The target was a PIN domain-containing protein from Burkholderiales bacteria. Its binding site combined an exposed loop carrying proline and aromatic side chains with a helix presenting small hydrophobic residues beside acidic ones. A model that predicts structures supplied every pose and outcome here, and nothing was measured in an assay.

The target sequence: MNLQDTFVILDTCVLLKPRVSDVLMDLRAEKVFAAHWTENIDVEFLRNMQEVFGVSEAGAQNRLRAMKRRCPEWEVYMFSSDFSAVPKQVDAKDRHVAAAAIALRHAVDKDIEDDAPGASYDVILVTDNVKDLAKNQMAKLGVRVLRSGAFLNEVYTAEPEATTRAVLQAAKDLKTPPYTVAELLHALREQGATTLVAQMSKALAVKPVERERMPKATA

The starting 64-residue minibinder: MTKKEIIEELKKEAESETRRQLYKIYRFIYDNGGQSDEAIEEGREAFQEVKKNYQQTIELLNKL

Predicted structure:
Amino acid sequence: MNLQDTFVILDTCVLLKPRVSDVLMDLRAEKVFAAHWTENIDVEFLRNMQEVFGVSEAGAQNRLRAMKRRCPEWEVYMFSSDFSAVPKQVDAKDRHVAAAAIALRHAVDKDIEDDAPGASYDVILVTDNVKDLAKNQMAKLGVRVLRSGAFLNEVYTAEPEATTRAVLQAAKDLKTPPYTVAELLHALREQGATTLVAQMSKALAVKPVERERMPKATA
Amino acid sequence: MTKKEIIEELKKEAESETRRQLYKIYRFIYDNGGQSDEAIEEGREAFQEVKKNYQQTIELLNKL
Repeated sequence: MNLQDTFVILDTCVLLKPRVSDVLMDLRAEKVFAAHWTENIDVEFLRNMQEVFGVSEAGAQNRLRAMKRRCPEWEVYMFSSDFSAVPKQVDAKDRHVAAAAIALRHAVDKDIEDDAPGASYDVILVTDNVKDLAKNQMAKLGVRVLRSGAFLNEVYTAEPEATTRAVLQAAKDLKTPPYTVAELLHALREQGATTLVAQMSKALAVKPVERERMPKATA
Repeated sequence: MTKKEIIEELKKEAESETRRQLYKIYRFIYDNGGQSDEAIEEGREAFQEVKKNYQQTIELLNKL
């Protein structure tokens, strides 16, 4: 049995977006790719859930546990040599994210060398902070840096049926508030998944629709 | 070979073996995801044990 040829690091900013991360977790459940992150990303996720989104610590921990249940293989261990290999152009606050992708590159390369000599696998850092991660220098290390929408477009192109199932499942799973498929497609288009949305909208005969916001009481 | 060179070689060997072991544990957990909660729990415990053993090895080597 072989995994898909694609291994990814999911950055904190991607995990914090439930419309995107739910689709990614459902894609992992289809075994379209292997998804990973780190203890450092856990710390950032919990901090941002609490400080930026006002979620209780218990609520943030519950969300994190739910994602880990969907992706139990999530953890990548970073060695000091992985940090040393981070290009100097990577912003200081993001060096651990780059190191995580380098660690994954090294682990995948070692396993391929042992089990399938001559094979080549993709390692992708999925992040919406692309400019802070020295995309061109990371590519020289064998790590592709992609925005979440661009990644979803590539996945749809490669696995359109599995991606369609994942999007439909994510729409069913969104309960607070509920999302229709049309509303989820609109949200994914806003993240740059334009190829995915155009093709799925056509295949499902569904037009993306912006979610109506509930009126706020006038103070 | 000097003592310093021997220690650095041991550190490199420990890192290389730990990467291999952790990746095999990743593969085990991935293959059993959604099939056996007990197997996943065992794999995650093995992962933490391998991390601990590596960290202790490096700590010892740094004291020599």

Each step mutated the working design, meaning the best binder so far. All mutations refer to binder positions.

## Step 1: Glu15Trp

Glu15, in the binder's first helix, lay against target Phe79 and hydrogen-bonded to Ser81. The prediction put Glu15Trp far behind the working design. Tryptophan reached target Val76, Tyr77, Phe79 and Ala107, but the Ser81 bond vanished and the pose shifted. The ring probably could not fit without displacing the binder, and Glu15 stayed.

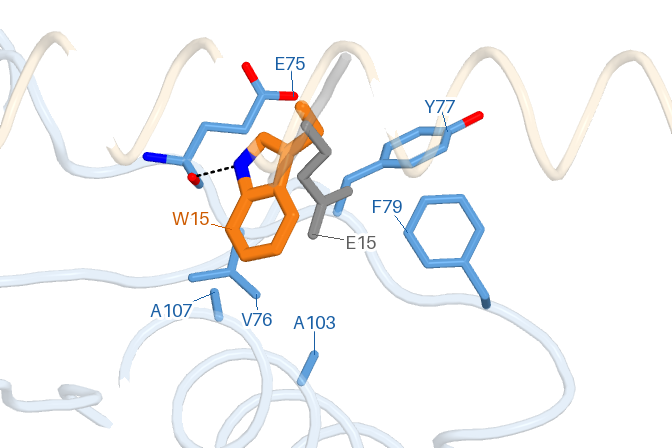
Glu15Trp near target Tyr77, Phe79 and Ala107, with the old binder overlaid on the new pose, the old side chain gray, the new one orange and target residues blue. Throughout, dashed lines are the polar contacts of just the one model drawn; some don't hold up in repeat predictions, and the text doesn't count them.

## Step 2: Gly33Ser

Gly33, in the loop between the binder's helices, only grazed target Pro72. The serine variant was predicted to bind more strongly and was kept. Ser33 rested on Pro72, hydrogen-bonded to target Arg28 and made a backbone hydrogen bond to Lys31, which likely anchored the loop.

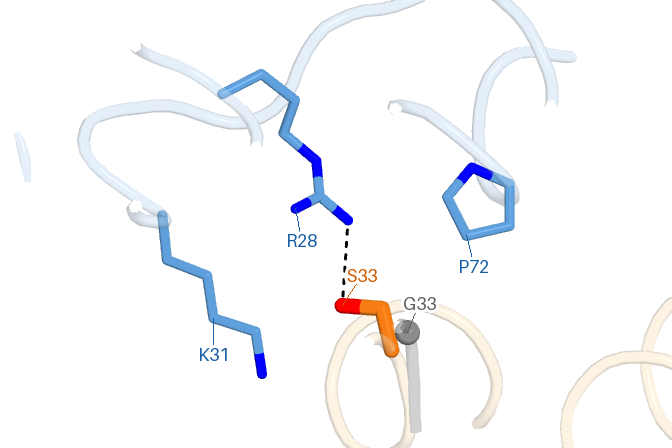
Gly33Ser with target Arg28, Lys31 and Pro72.

## Step 3: Tyr30Gln

Tyr30, late in the first helix, contacted target Arg28, Lys31, Ala34 and Glu73. Glutamine was predicted to leave binding about unchanged, so tyrosine stayed. Gln30 touched target Leu3 and Glu73, while binder Arg44 gained a hydrogen bond to the backbone of target Pro72, perhaps offsetting the lost ring.

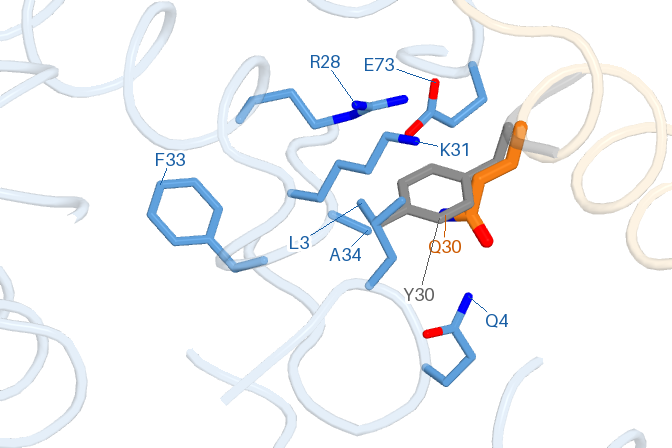
Tyr30Gln with target Leu3, Arg28, Lys31, Ala34 and Glu73.

## Step 4: Tyr23Phe

Tyr23, in the first helix, sat against target Ala107, Val108 and Asp111. Introducing phenylalanine improved modelled binding, and it was carried forward. Phe23 held those contacts and added target Phe7, while binder Ser16 gained a hydrogen bond to target Lys110. The tyrosine hydroxyl may have fitted poorly in this largely hydrophobic patch.

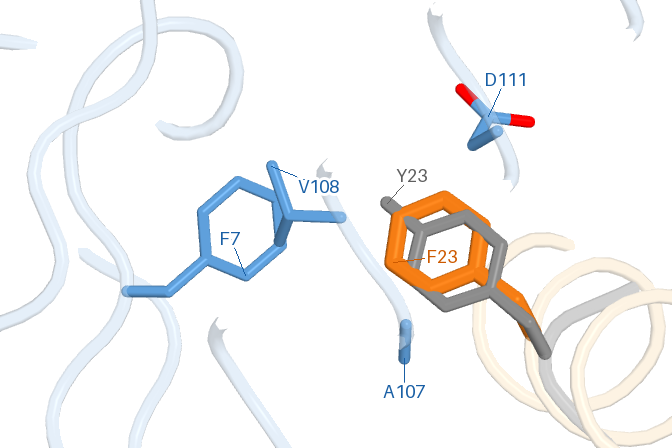
Tyr23Phe with target Phe7, Ala107, Val108 and Asp111.

## Step 5: Arg20Lys/Tyr26Ser/Arg27Gln/Ile40Val

In the first helix, Arg20 brushed target Lys110 and Asp114, Tyr26 covered target Phe7, Ala34, His36 and Glu73, and Arg27 skimmed target Phe7 and Tyr121. Ile40, in the second, met target Pro72. With all four mutations, predicted binding rose, giving a new working design.

Lys20 formed a salt bridge with target Asp114, as did binder Lys24 with target Asp111. Ser26 made only light contact, Gln27 had no steady partner, and Val40 stayed on Pro72. Better charge pairing may explain the gain, though no single mutation can take the credit.

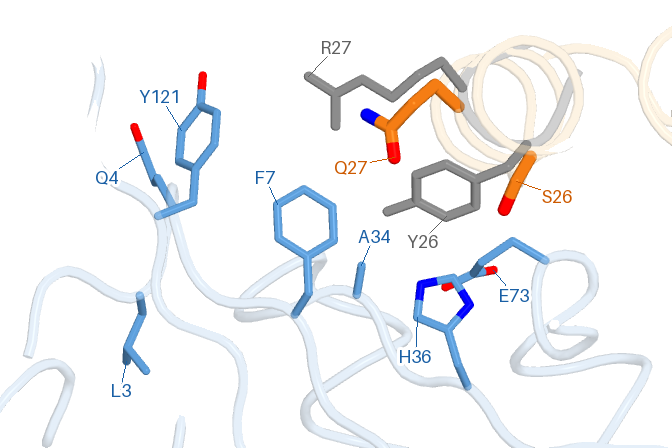
Tyr26Ser/Arg27Gln with target Phe7, His36, Glu73 and Tyr121.

## Step 6: Leu22Tyr/Ile29Lys/Tyr54Ala/Gln55Leu

Leu22 and Ile29, in the first helix, touched the target loop, the former at Tyr77 and the latter at Pro72 and Glu73. In the second, Tyr54 and Gln55 met target Tyr77, with Tyr54 also reaching Phe79. This variant was a worse predicted binder and was dropped. Ala54 had no steady contact, while Tyr22 and Leu55 still met Tyr77 and Lys29 bonded to the Pro72 backbone. Losing the Tyr54 ring is a plausible cause, but it was not isolated.

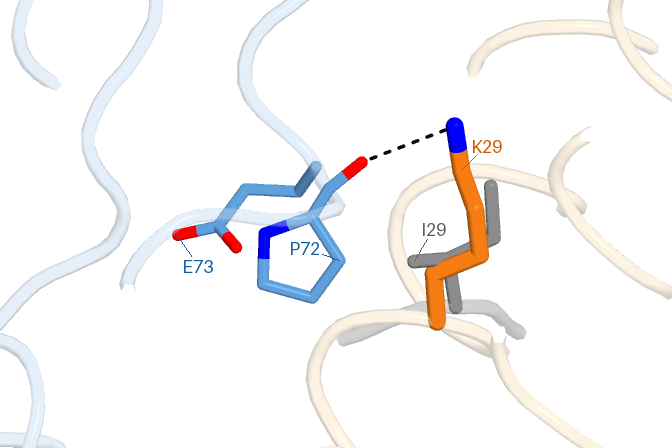
Ile29Lys with target Pro72 and Glu73.

## Step 7: Ser33Asn

Ser33 linked the binder's loop to target Arg28, Lys31 and Pro72. Asparagine came out about level in the prediction, so serine remained. Asn33 stayed on Pro72 and hydrogen-bonded to the backbone of target Arg70, suggesting the loop could be anchored in more than one way.

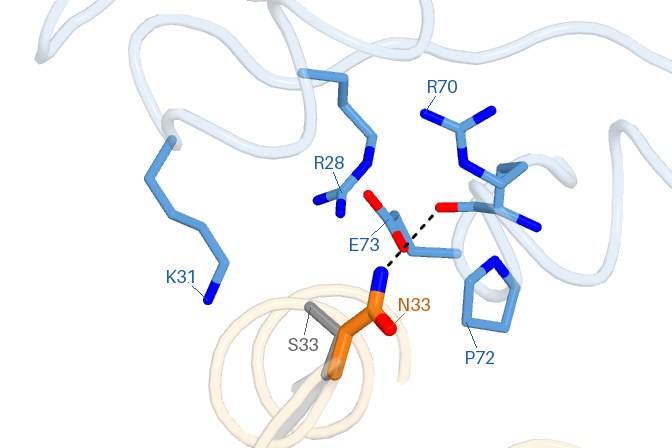
Ser33Asn with target Arg28, Lys31, Arg70 and Pro72.

## Step 8: Arg44Val

Arg44, in the second helix, made glancing contact with target Pro72. The valine variant was expected to bind about as strongly and was not adopted. Val44 was similarly peripheral, so there was probably little to gain or lose.

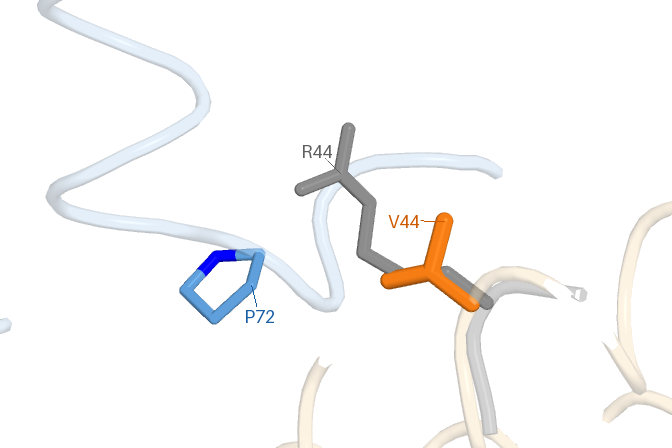
Arg44Val with target Pro72.

## Step 9: Phe23Lys

Phe23 nestled against target Phe7, Ala107, Val108 and Asp111. Lysine was predicted to leave the binder about as good, and phenylalanine stayed. Lys23 lost Phe7 but kept the rest and formed a salt bridge with Asp111. Its long carbon chain and charged tip together may have compensated for the ring.

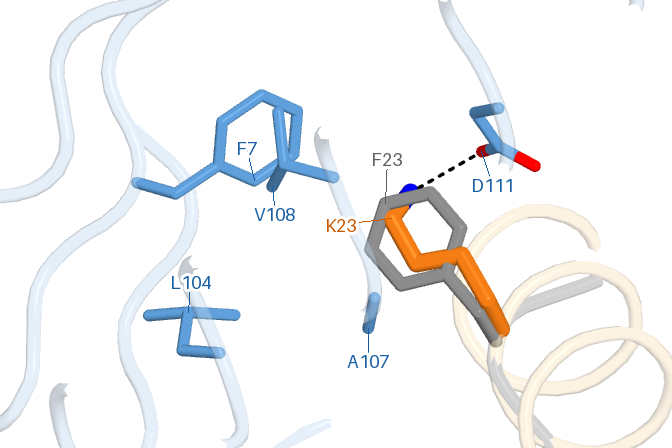
Phe23Lys with target Phe7, Ala107, Val108 and Asp111.

## Step 10: Ser26His/Ser33Asp/Arg44Trp/Gln55Met

Ser26 brushed target His36 and Glu73, Ser33 held target Arg28, Lys31 and Pro72, Arg44 grazed that proline, and Gln55 met target Tyr77. Together the mutations had no clear effect on computed binding and were set aside.

His26 reached target His36 and the Glu75 backbone, Asp33 paired with target Arg28, Trp44 lay on target Trp74 and Glu75, and Met55 kept Tyr77. Binder Tyr30 lost target Glu73, but the contacts do not readily explain why the additions brought nothing.

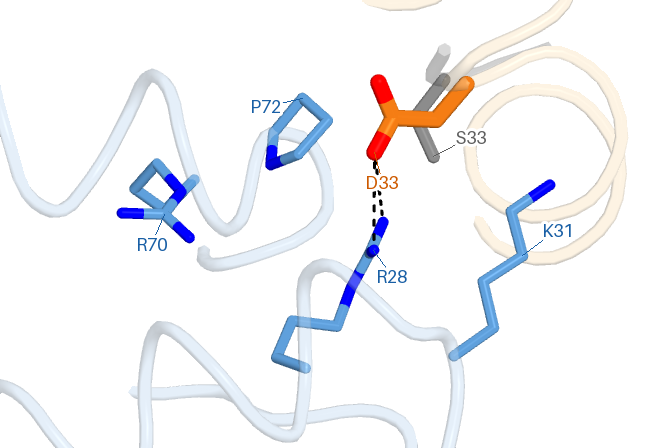
Ser33Asp with target Arg28, Lys31, Arg70 and Pro72.

## Step 11: Phe47Tyr

Phe47, in the second helix, leaned on target Glu75. With tyrosine, predicted binding stayed about level, and Phe47 remained. Tyr47 added hydrogen bonds to the backbone of target Glu75 and Tyr77, which may only have repaid the cost of taking its hydroxyl out of water.

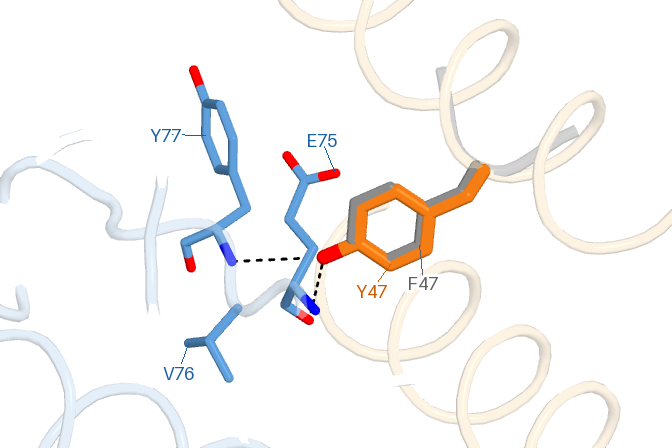
Phe47Tyr with target Glu75, Val76 and Tyr77.

## Step 12: Lys20His

Lys20 formed a salt bridge with target Asp114. The histidine variant was modelled as about equally good and was not kept. His20 touched target Lys110 and Asp114 and hydrogen-bonded to Asp115, apparently an even exchange of polar contacts.

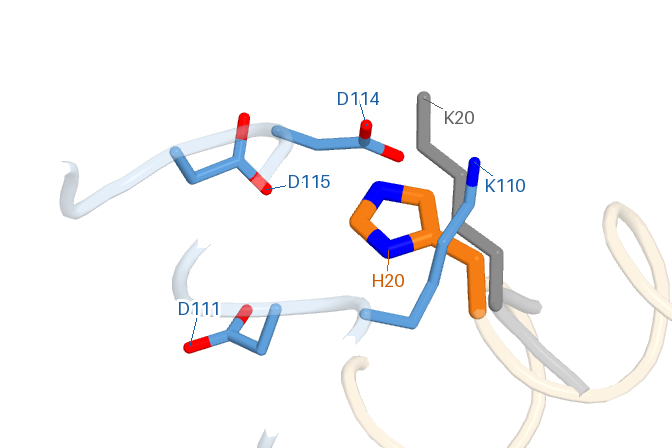
Lys20His with target Lys110, Asp114 and Asp115.

## Step 13: Glu9Leu

Glu9, early in the first helix, had no steady target contact. The prediction placed Glu9Leu about level with the working design, which was retained. Leucine found no partner either, probably because it sat too far from the interface.

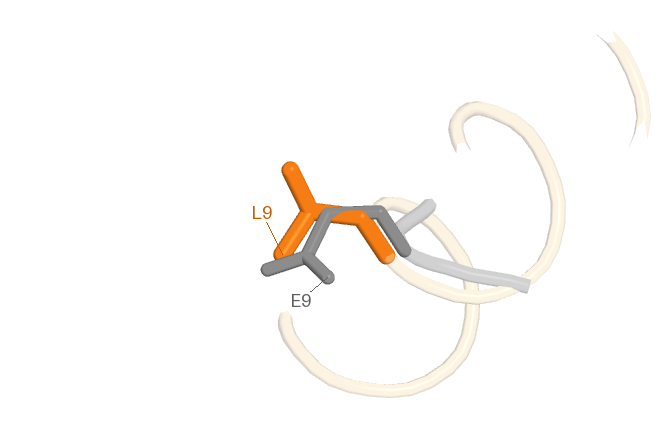
Glu9Leu, with no target residue near enough to draw.

## Step 14: Gln48Tyr

Gln48, in the second helix, hydrogen-bonded to target Glu75. The tyrosine variant was predicted to bind about as strongly, and glutamine stayed. Tyr48 made no lasting contact, suggesting that the bond contributed little.

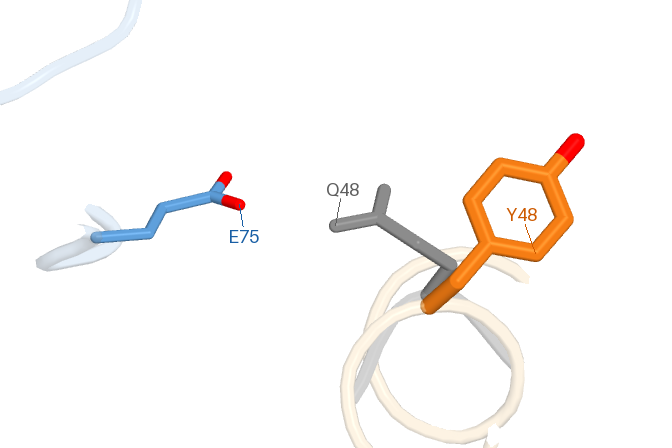
Gln48Tyr with target Glu75.

## Step 15: Arg19Phe/Leu22Tyr/Ser26Arg/Gln55Val

Arg19, in the first helix, lay across target Phe79, His106 and Ala107, hydrogen-bonded to Ser81 and formed a salt bridge with Asp82. Binder Leu22 and Gln55 touched target Tyr77, and Ser26 skimmed target His36 and Glu73. The mutations were predicted to leave a far poorer binder and were discarded.

Phe19 preserved the packing but lost both polar links. Tyr22 moved to target Glu75, Val76 and Ala107, Arg26 engaged target Phe7, His36 and Glu73, and Val55 scarcely reached Tyr77. Losing Arg19's bonds and the hold on Tyr77 could both have mattered, but their effects cannot be separated.

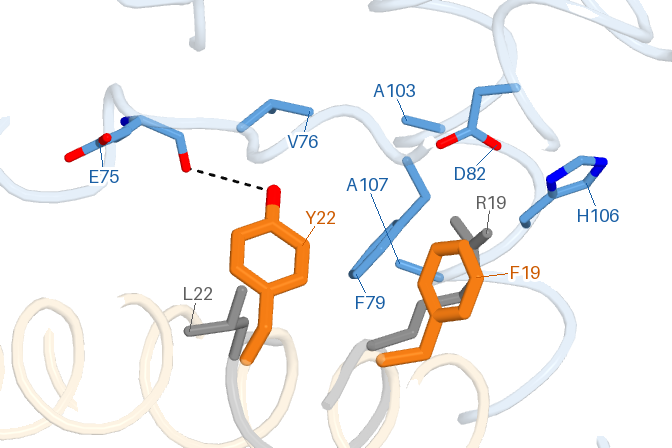
Arg19Phe/Leu22Tyr with target Glu75, Val76, Phe79, Asp82, His106 and Ala107.

## Step 16: Gln56Glu

Gln56, in the second helix, had no consistent target partner. Introducing glutamate had no clear effect on modelled binding, so it was not kept. Glu56 also lacked a partner, which likely made its charge unimportant.

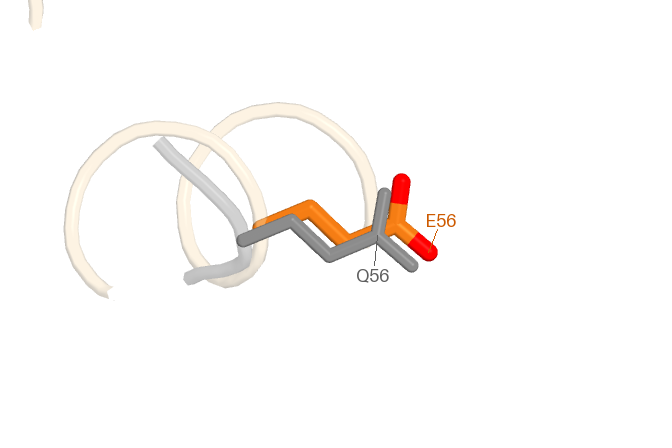
Gln56Glu, with no target residue close enough to show.

## Step 17: Phe23Trp

Phe23 occupied the patch formed by target Phe7, Ala107, Val108 and Asp111. With tryptophan, predicted binding held about level, and phenylalanine stayed. Trp23 additionally reached target His36 and Leu104, so the patch seemed to accept a larger ring without rewarding it.

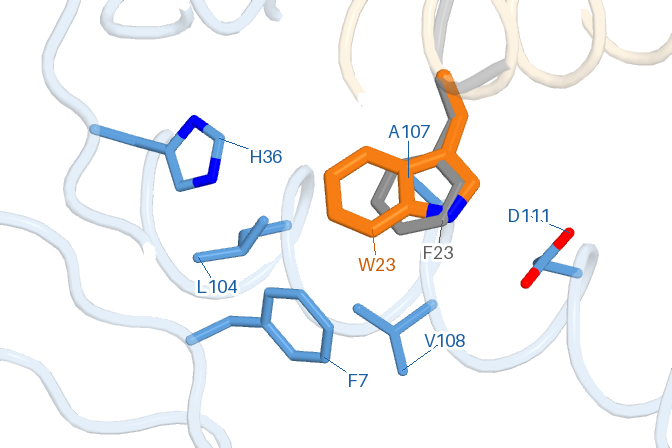
Phe23Trp with target Phe7, His36, Leu104, Ala107, Val108 and Asp111.

## What the predictions favored

The best design came from step 5 and carried Arg20Lys/Tyr23Phe/Tyr26Ser/Arg27Gln/Gly33Ser/Ile40Val. It was predicted to bind far better than the start, with a confidently modelled interface.

Its sequence: MTKKEIIEELKKEAESETRKQLFKISQFIYDNSGQSDEAVEEGREAFQEVKKNYQQTIELLNKL

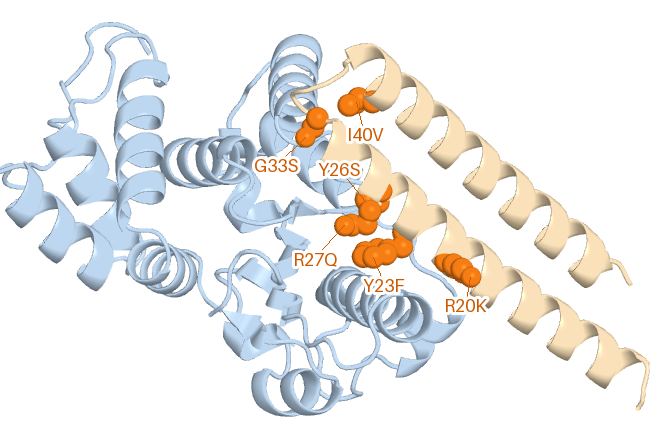
The final complex, with the target pale blue, the binder pale orange and side chains that differ from the start as orange spheres.

Around target Phe79, Ser81 and Asp82, the predictions favored side chains that both pack and make polar bonds, as binder Glu15 and Arg19 did. Along the target loop from Pro72 to Phe79, they favored designs retaining hydrophobic cover from binder Leu22, Ile29 and Tyr54. The evidence for all but Glu15 came from combined mutations. Binder Lys51 paired with target Glu39 and Glu75 but was never varied.

At binder position 23, phenylalanine was preferred to tyrosine, and lysine and tryptophan later matched it. Position 33 favored a small hydrogen-bonding side chain over glycine. Lysines at binder positions 20 and 24 complemented the target's acidic helix, although histidine also served at 20.

The predictions argued against a bulky ring at position 15 and against combinations that removed Arg19 or Tyr54. Extra contacts alone often brought no predicted gain.